# Steps at an Antibody Interface with a DPH-type MB Domain-Containing Protein

Target, a DPH-type MB domain-containing protein from bacteria: MNIVYDSDLSDELKPSVEEVIKESITEPCSCGCDEIYVSIQDGNKIDVKCYDCGTSYFELEVEIEEEEIAT

Starting antibody, heavy and light variable domains, each numbered sequentially from its own first residue: VH: EVQLVESGGGLVQPGGSLRLSCAASGYTFSKHYMNWVRQAPGKGLEWVGMINPKDGSTRYNQKFKDRFTISVDKSKNTLYLQMNSLRAEDTAVYYCARRVPSDLPGAFAYWGQGTLVTVSS VL: DIQMTQSPSSLSASVGDRVTITCRASKTVYIFLAWYQQKPGKAPKLLIYSASKLESGVPSRFSGSGSGTDFTLTISSLQPEDFATYYCQQYVSYPRTFGQGTKVEIK

Predicted starting complex, target first:
């Protein structure tokens, strides 16, 4: 399964979004596509959908945090 | 060693006001959303609201809008809950909580011990 | 608001029993479901997040399953320290909402 991120999604969020997608989406879209497109709207609404047909798997309103860097 | 410690609970009459505090340590306070959750005696858990300490933005359970205000003092690493126009049904233990890091949107992994508010005439 | 309904409201069980608690959401919460354990006078303790992920330090006898609207917490072999009240919680929608709780008592 391949994940394509919109350019507006921060790199800090990608590992967390990928993990959620792996847990939530275990089969290809009914259209046969196994590529997932992830976008963000209004700075905090993540949309996860089929890359080809645009069918939404889910939408999330998230609490955007800067991850703490270990020192 | 994230630590959350609530204080400021006590007995208050209906119509009164009370401010609860949650002292936070062991992490970078400004980088993590903070939540208030309450539990009436012998009852279940109820989410009150949350705040992003970075910019002060808040979200409330609509049940409490206009009576409760969540704020922070970043210089003291402290979360506050200002409660006004208190009613008997506001009697509860009030917890502050912080979510699991990197879990989107995030379950609550860190809780304080709670502080009891009793609203009684 | 998304209603979370637990079954049963209470149960009695013996040490060593397999215990199953269910949680139903009024609307899909996908996998964004947590389970908490609470003992009298204590704060809730997170057991399971993302429907099935075990929180650090939680014994492996606890497991979670389900997605969408129907979720299950299982304790494979009940221990004396597991007598408590258990809550499910959705964390996909605002307000965050909890189930009414399931009290697990000694038989």
């Amino acid at each position: 399964m391949n994940i394509v991120y919109d350019s507006d999604l921060s790199d800090e969020l990608k590992p967390s979004v990928e993990e959620v997608i792996k847990e939530s989406i275990t089969e290809p879209c009914s259209c046969g596509c196994d590529e997932i497109y992830v976008s963000i709207q209004d700075g905090n609404k993540i949309d996860v959908k089929c890359y080809d047909c645009g069918t939404s798997y889910f939408e999330l309103e998230v609490e955007i945090e800067e991850e703490e860097i270990a020192t | 060693e994230v630590q959350l410690v609530e204080s400021g609970g006590g007995l208050v009459q209906p119509g009164g006001s009370l401010r609860l505090s949650c002292a936070a340590s062991g992490y970078t306070f400004s980088k993590h959303y903070m939540n208030w959750v309450r539990q009436a005696p012998g009852k279940g858990l109820e989410w009150v609201g949350m705040i992003n300490p970075k910019d002060g933005s808040t979200r409330y359970n609509q049940k409490f809008k206009d009576r409760f205000t969540i704020s922070v003092d970043k210089s003291k690493n402290t979360l506050y809950l200002q409660m006004n126009s208190l009613r008997a049904e506001d009697t509860a233990v009030y917890y502050c909580a912080r979510r699991v890091p990197s879990d989107l949107p995030g379950a609550f992994a860190y809780w304080g011990q709670g502080t009891l508010v009793t609203v009684s005439s | 608001d998304i209603q979370m309904t637990q079954s049963p409201s209470s149960l009695s069980a013996s040490v060593g029993d397999r215990v199953t608690i269910t949680c139903r959401a009024s609307k899909t919460v996908y996998i964004f479901l947590a389970w908490y354990q609470q003992k009298p006078g204590k704060a809730p303790k997170l057991l399971i997040y993302s429907a099935s992920k075990l929180e650090s330090g939680v014994p492996s006898r606890f497991s979670g399953s389900g997605s969408g609207t129907d979720f299950t917490l299982t304790i494979s072999s009940l221990q004396p320290e597991d007598f408590a009240t258990y809550y499910c919680q959705q964390y996909v929608s605002y307000p965050r909402t909890f189930g009414q709780g399931t009290k697990v008592e000694i038989k």

All structures and outcomes given here are computed by models; none has been measured in a laboratory.

## Heavy CDR-H3 and light CDR-L3

Q: The first template is the starting antibody. What happens with heavy L104H + light Y94N, one substitution in CDR-H3 and one in CDR-L3?

A: The pair ranks far lower than the template, which stays unchanged. In the template, heavy L104 packs against target L13, S16 and V62, while light Y94 packs on target E61 and hydrogen-bonds to target E63. With both replaced, the model finds no dependable placement for the antibody. Polar histidine probably suits the largely greasy L104 site poorly, but the step cannot separate its effect from that of N94.

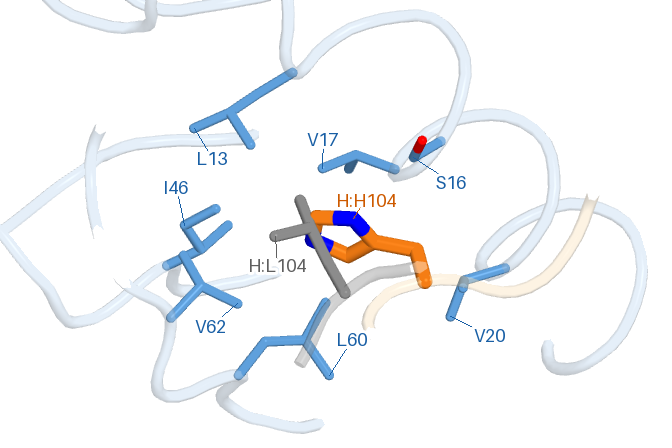
Close-up of heavy L104H near target L13, S16, V17, V20, I46, L60 and V62, with the old side chain gray, the new one orange and the target's residues blue. Dashes in these pictures mark polar contacts in a single prediction; only those that persist from model to model count as bonds in the text.

Q: How does heavy P105L, right beside L104 in CDR-H3, compare with the template?

A: It is predicted to improve binding, so L105 is carried forward into the new template. The local contacts explain little: P105 only skims target E61 and E63, and L105 makes no lasting contact of its own here. Its neighbor, heavy L104, gains packing on target V17. Perhaps losing proline's rigidity lets the loop settle better, though that is an inference.

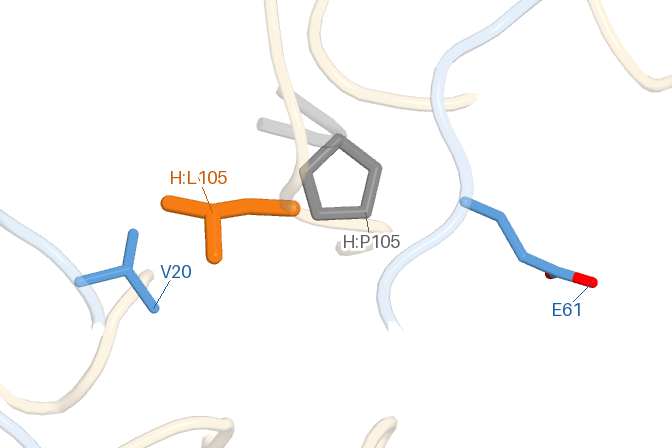
Close-up of heavy P105L with target V20 and E61.

Q: What if the same two positions as in the first step take larger or greasier side chains, as heavy L104W + light Y94L?

A: Predicted binding is far weaker, and the template keeps L104 and Y94. Before the change, heavy L104 packs on target S16, V17, L60 and V62, and light Y94 both packs on and hydrogen-bonds to target E61. Afterwards no trustworthy pose remains. Tryptophan is greasy but much bulkier than leucine, so it may not fit the space L104 fills. Leucine at 94 also gives up tyrosine's hydroxyl, and the two effects stay entangled.

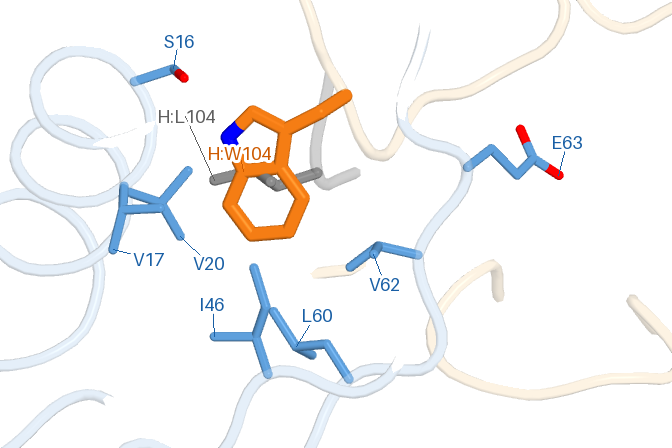
Close-up of heavy L104W with target S16, V17, V20, I46, L60, V62 and E63.

## Heavy CDR-H1 and light CDR-L1

Q: Can a small polar residue stand in for an aromatic one in CDR-H1, as in heavy Y33T?

A: Not without a cost: it ranks lower than the template, which keeps Y33. The tyrosine packs on target E63, hydrogen-bonds to target N44, and its backbone hydrogen-bonds to E63. T33 hydrogen-bonds to target E63 and E65, and its backbone now bonds to E65, but the packing is gone. The likely reason is that threonine is too small to replace the ring's contact surface, even with good polar contacts.

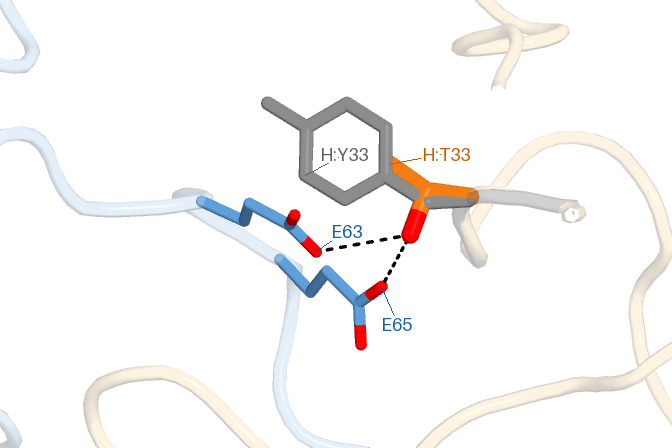
Close-up of heavy Y33T with target E63 and E65, the old binder laid onto the new pose.

Q: What does heavy H32N + light I31L do, with one substitution in CDR-H1 and the other in CDR-L1?

A: Together they are predicted to be very damaging, and neither is kept. Heavy H32 hydrogen-bonds to target E63 and packs on it; N32 holds no stable contact with the target. Light I31 packs on target E23 and S24, while L31 packs on E19 and E23, a modest rearrangement. Heavy K31 also loses its packing on target E66. The lost H32 contacts are the plainer suspect, but no step tests either substitution alone.

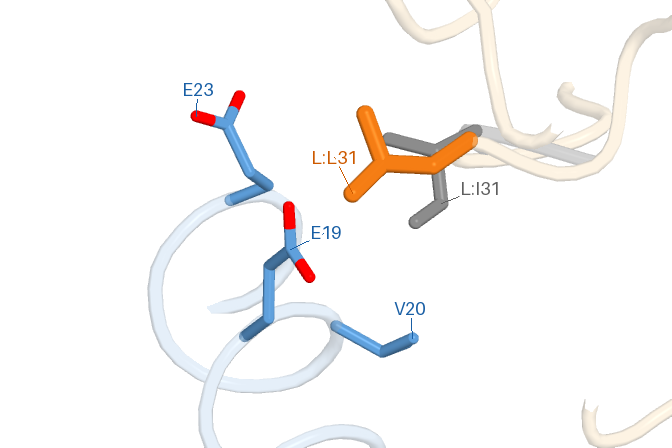
Close-up of light I31L with target E19, V20 and E23, the old binder laid onto the new pose.

## Heavy CDR-H2

Q: How does the template respond to heavy N52R, which puts a positive charge into CDR-H2?

A: The substitution ranks better and joins L105 in the template. Its contacts do not account for this: N52 has no steady partner, R52 comes only loosely near target I64, and heavy K31 loses its packing on target E66. One possible reason is general charge attraction, since this part of the target is rich in glutamates.

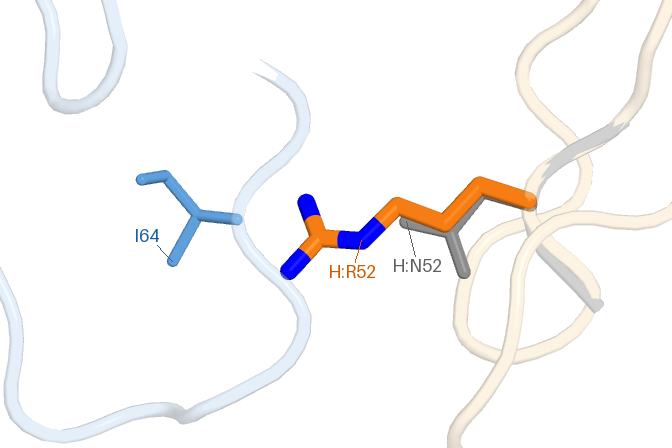
Close-up of heavy N52R with target I64, the old binder laid onto the new pose.

## Light CDR-L1 and CDR-L3

Q: What becomes of the light chain's side of the interface with light F32L + light R96L?

A: The double substitution ranks far worse, so F32 and R96 stay. F32 packs on target V20 and L60, and R96 forms a salt bridge with target E63. In the variant, the model gives no reliable pose for either leucine. Leucine cannot replace arginine's charge, which may explain part of the drop, but this step alone cannot divide the blame.

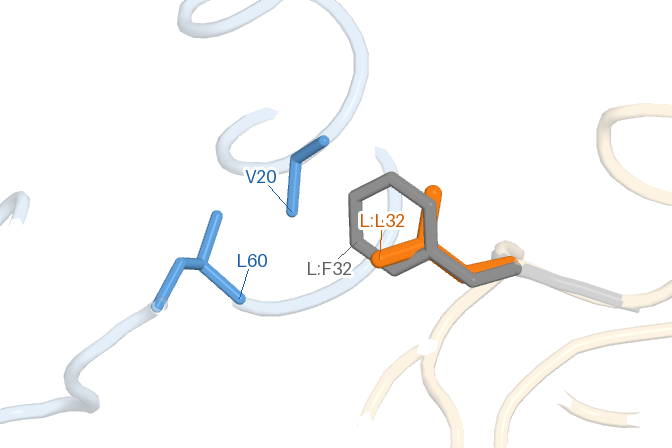
Close-up of light F32L with target V20 and L60, the variant laid onto the earlier design's pose.

## Across the heavy and light loops

Q: Does one extra carbon matter in heavy V100L, in CDR-H3?

A: The substitution is predicted to be tolerated, with no real change in rank, and the template keeps V100. Both side chains come only marginally close to target E65. With so little contact either way, a small change in greasy bulk probably has little to act on.

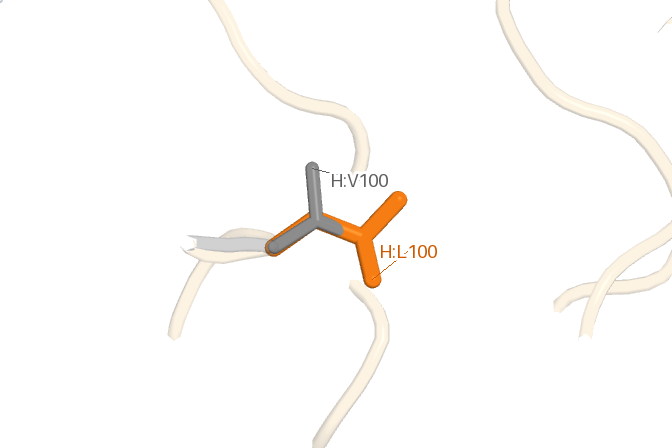
Close-up of heavy V100L, with no target residue close enough to be drawn.

Q: Heavy position 33 faces acidic residues. How does a charged side chain fare there, as heavy Y33R?

A: Binding is predicted to be severely impaired, and Y33 remains. In the current template Y33 packs on target E63 and E65, with a backbone hydrogen bond to E65. R33 leaves the model without a convincing pose. Opposite charge alone evidently does not make up for the tyrosine; taken with Y33T, this suggests that the aromatic ring matters here.

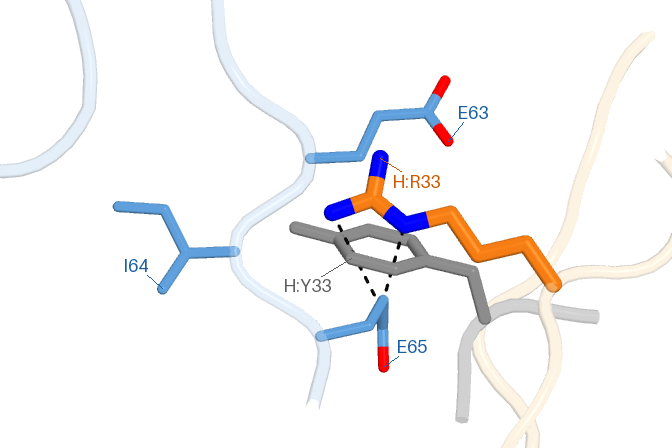
Close-up of heavy Y33R with target E63, I64 and E65.

Q: What is the effect of light R96G, which removes the whole side chain in CDR-L3?

A: It ranks far below the template, so R96 stays. The salt bridge to target E63 vanishes, and G96 makes no stable contact. As the only substitution in this step, it ties the loss directly to position 96. The likeliest reason is the missing positive charge opposite a glutamate.

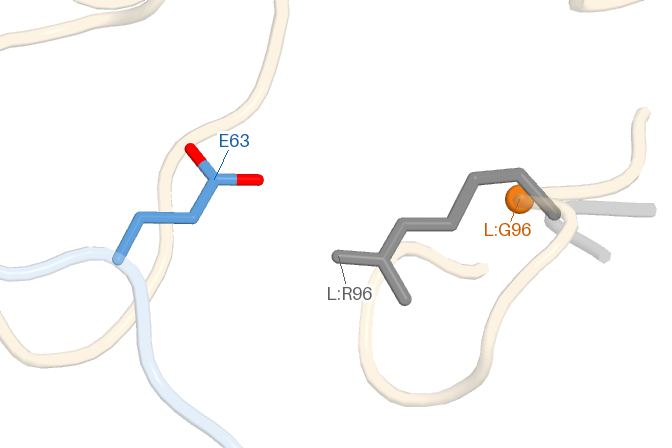
Close-up of light R96G with target E63.

Q: What if the CDR-H3 substitution carried forward earlier is undone, as heavy L105P, while R52 stays?

A: The reversal is predicted to be heavily damaging, and L105 is retained. L105 now packs on target V62 and E63, while P105 reaches only V62. Nearby, heavy D103 loses a hydrogen bond to target S16, and heavy L104 loses both its packing on target L13 and a backbone-to-backbone hydrogen bond with E63. Proline's restricted backbone may disturb these neighbors, which would also fit the earlier gain from P105L.

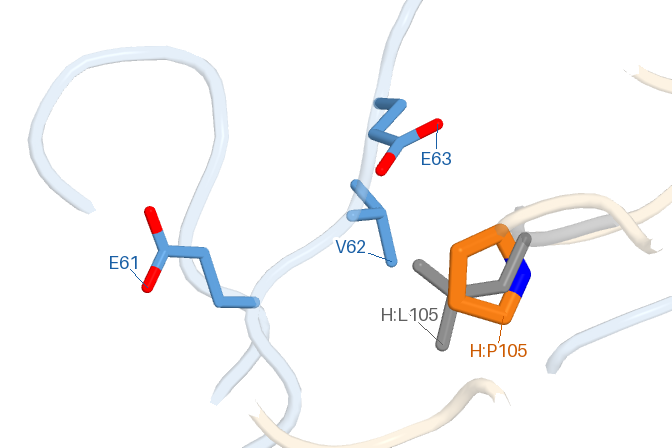
Close-up of heavy L105P with target E61, V62 and E63.

Q: How does heavy M50K + light R96Y perform, adding a positive charge in CDR-H2 and removing one in CDR-L3?

A: The pair ranks far lower, and the template is unchanged. M50 packs on target E63, whereas K50 forms a salt bridge with target E61. R96 gives up its salt bridge with E63, and Y96 only approaches E61. The whole pose shifts: heavy Y33 and R52 gain hydrogen bonds to target N44, and light Y30 gains one to the backbone of target Y57, but Y33 loses its contacts with E65 and heavy D103 its bond to S16. Losing R96's charge is a likely contributor, given R96G; the effect of K50 alone remains unknown.

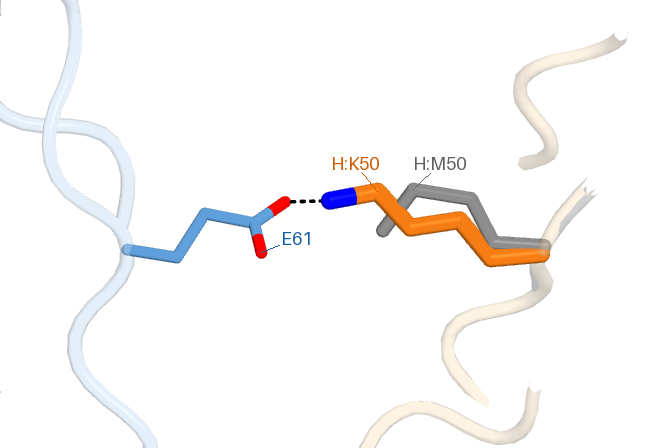
Close-up of heavy M50K with target E61, the old binder laid onto the new pose.

## Light CDR-L1 and its neighbor CDR-L3

Q: What follows from light Y30L + light F32Y, which trims one aromatic residue in CDR-L1 and adds a hydroxyl to another?

A: Predicted binding is stronger, and both substitutions enter the template. Y30 packs on target S24, F58 and L60; L30 keeps F58 and L60 but exchanges S24 for V20. Y32 packs on V20 and L60, just as F32 does. Leucine's greasy side chain may suit the V20, F58 and L60 patch well, though the gain belongs to the pair and cannot be assigned to either one.

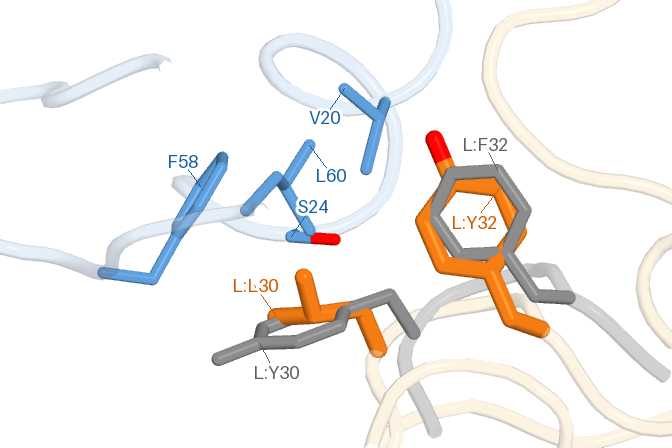
Close-up of light Y30L and light F32Y with target V20, S24, F58 and L60.

Q: Does swapping a greasy residue for a polar one of similar size, light V92T in CDR-L3, alter the result?

A: It ranks level with the template, which keeps V92. Both residues sit only at the fringe of target L60. Such slight contact probably leaves the change in polarity with little influence.

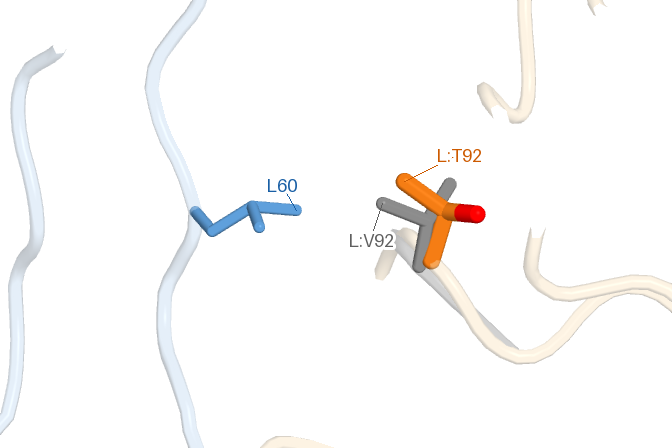
Close-up of light V92T with target L60.

## Heavy CDR-H2 and the target's acidic tail

Q: Can an aromatic residue replace a charged one in heavy K54Y?

A: Yes, as far as the prediction goes: the rank is essentially unchanged, and K54 stays in the template. K54 forms a salt bridge with target E66, while Y54 packs on the same residue. The ring's packing may roughly compensate for the lost charge pairing.

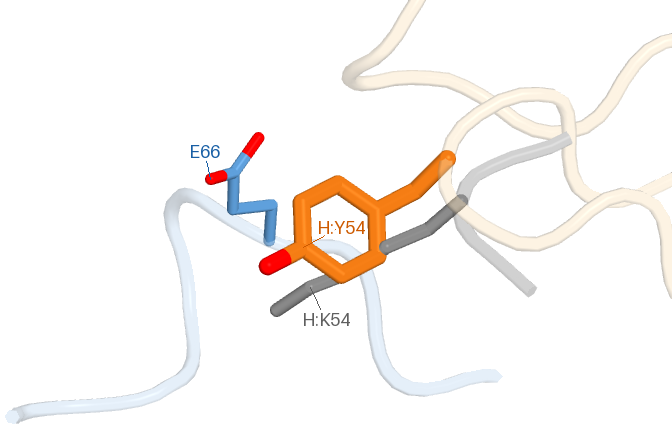
Close-up of heavy K54Y with target E66.

## The final design

The overall best is the template carrying heavy N52R + heavy P105L + light Y30L + light F32Y, predicted to rank far better than the starting antibody.

Final antibody, heavy and light variable domains: VH: EVQLVESGGGLVQPGGSLRLSCAASGYTFSKHYMNWVRQAPGKGLEWVGMIRPKDGSTRYNQKFKDRFTISVDKSKNTLYLQMNSLRAEDTAVYYCARRVPSDLLGAFAYWGQGTLVTVSS VL: DIQMTQSPSSLSASVGDRVTITCRASKTVLIYLAWYQQKPGKAPKLLIYSASKLESGVPSRFSGSGSGTDFTLTISSLQPEDFATYYCQQYVSYPRTFGQGTKVEIK

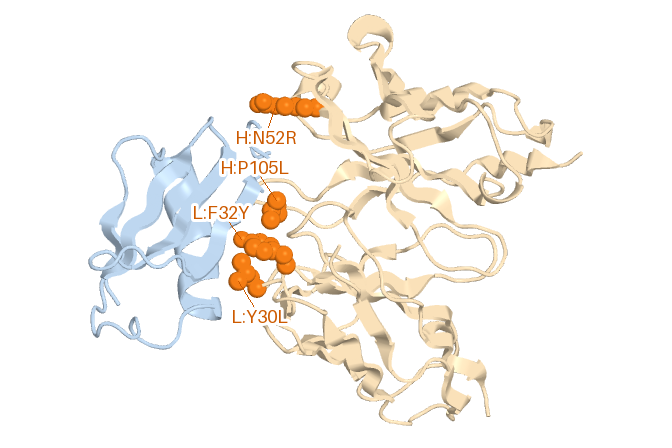
The whole final complex, with the target pale blue, the binder pale orange, and the side chains that differ from the start shown as orange spheres.

## What this target wants from a binder

The predictions favor a greasy core ringed by positive charge. Heavy 104 appears to want a leucine-sized greasy side chain against target L13, S16, V17 and V62; histidine and tryptophan both coincide with large losses, though always alongside a change at light Y94. Keeping Y94 is therefore prudent rather than proven. Next door, heavy 105 favors leucine over proline in both directions tested.

Light 30 and 32 should cover target V20, F58 and L60, and leucine plus tyrosine does this well as a pair. Around the core, light R96 is the best-supported charged contact: every replacement tried ranks far worse, and glycine does so on its own. Heavy R59 and R99 and light K53 also form modelled salt bridges with target glutamates, but they are untested. Heavy 33 favors tyrosine over both threonine and arginine, so matching charge is not enough everywhere.

Heavy 54 accepts lysine or tyrosine, and heavy 100 and light 92 tolerate small changes. What the predictions advise against is removing R96's charge, putting proline at heavy 105, or giving up the ring at heavy 33.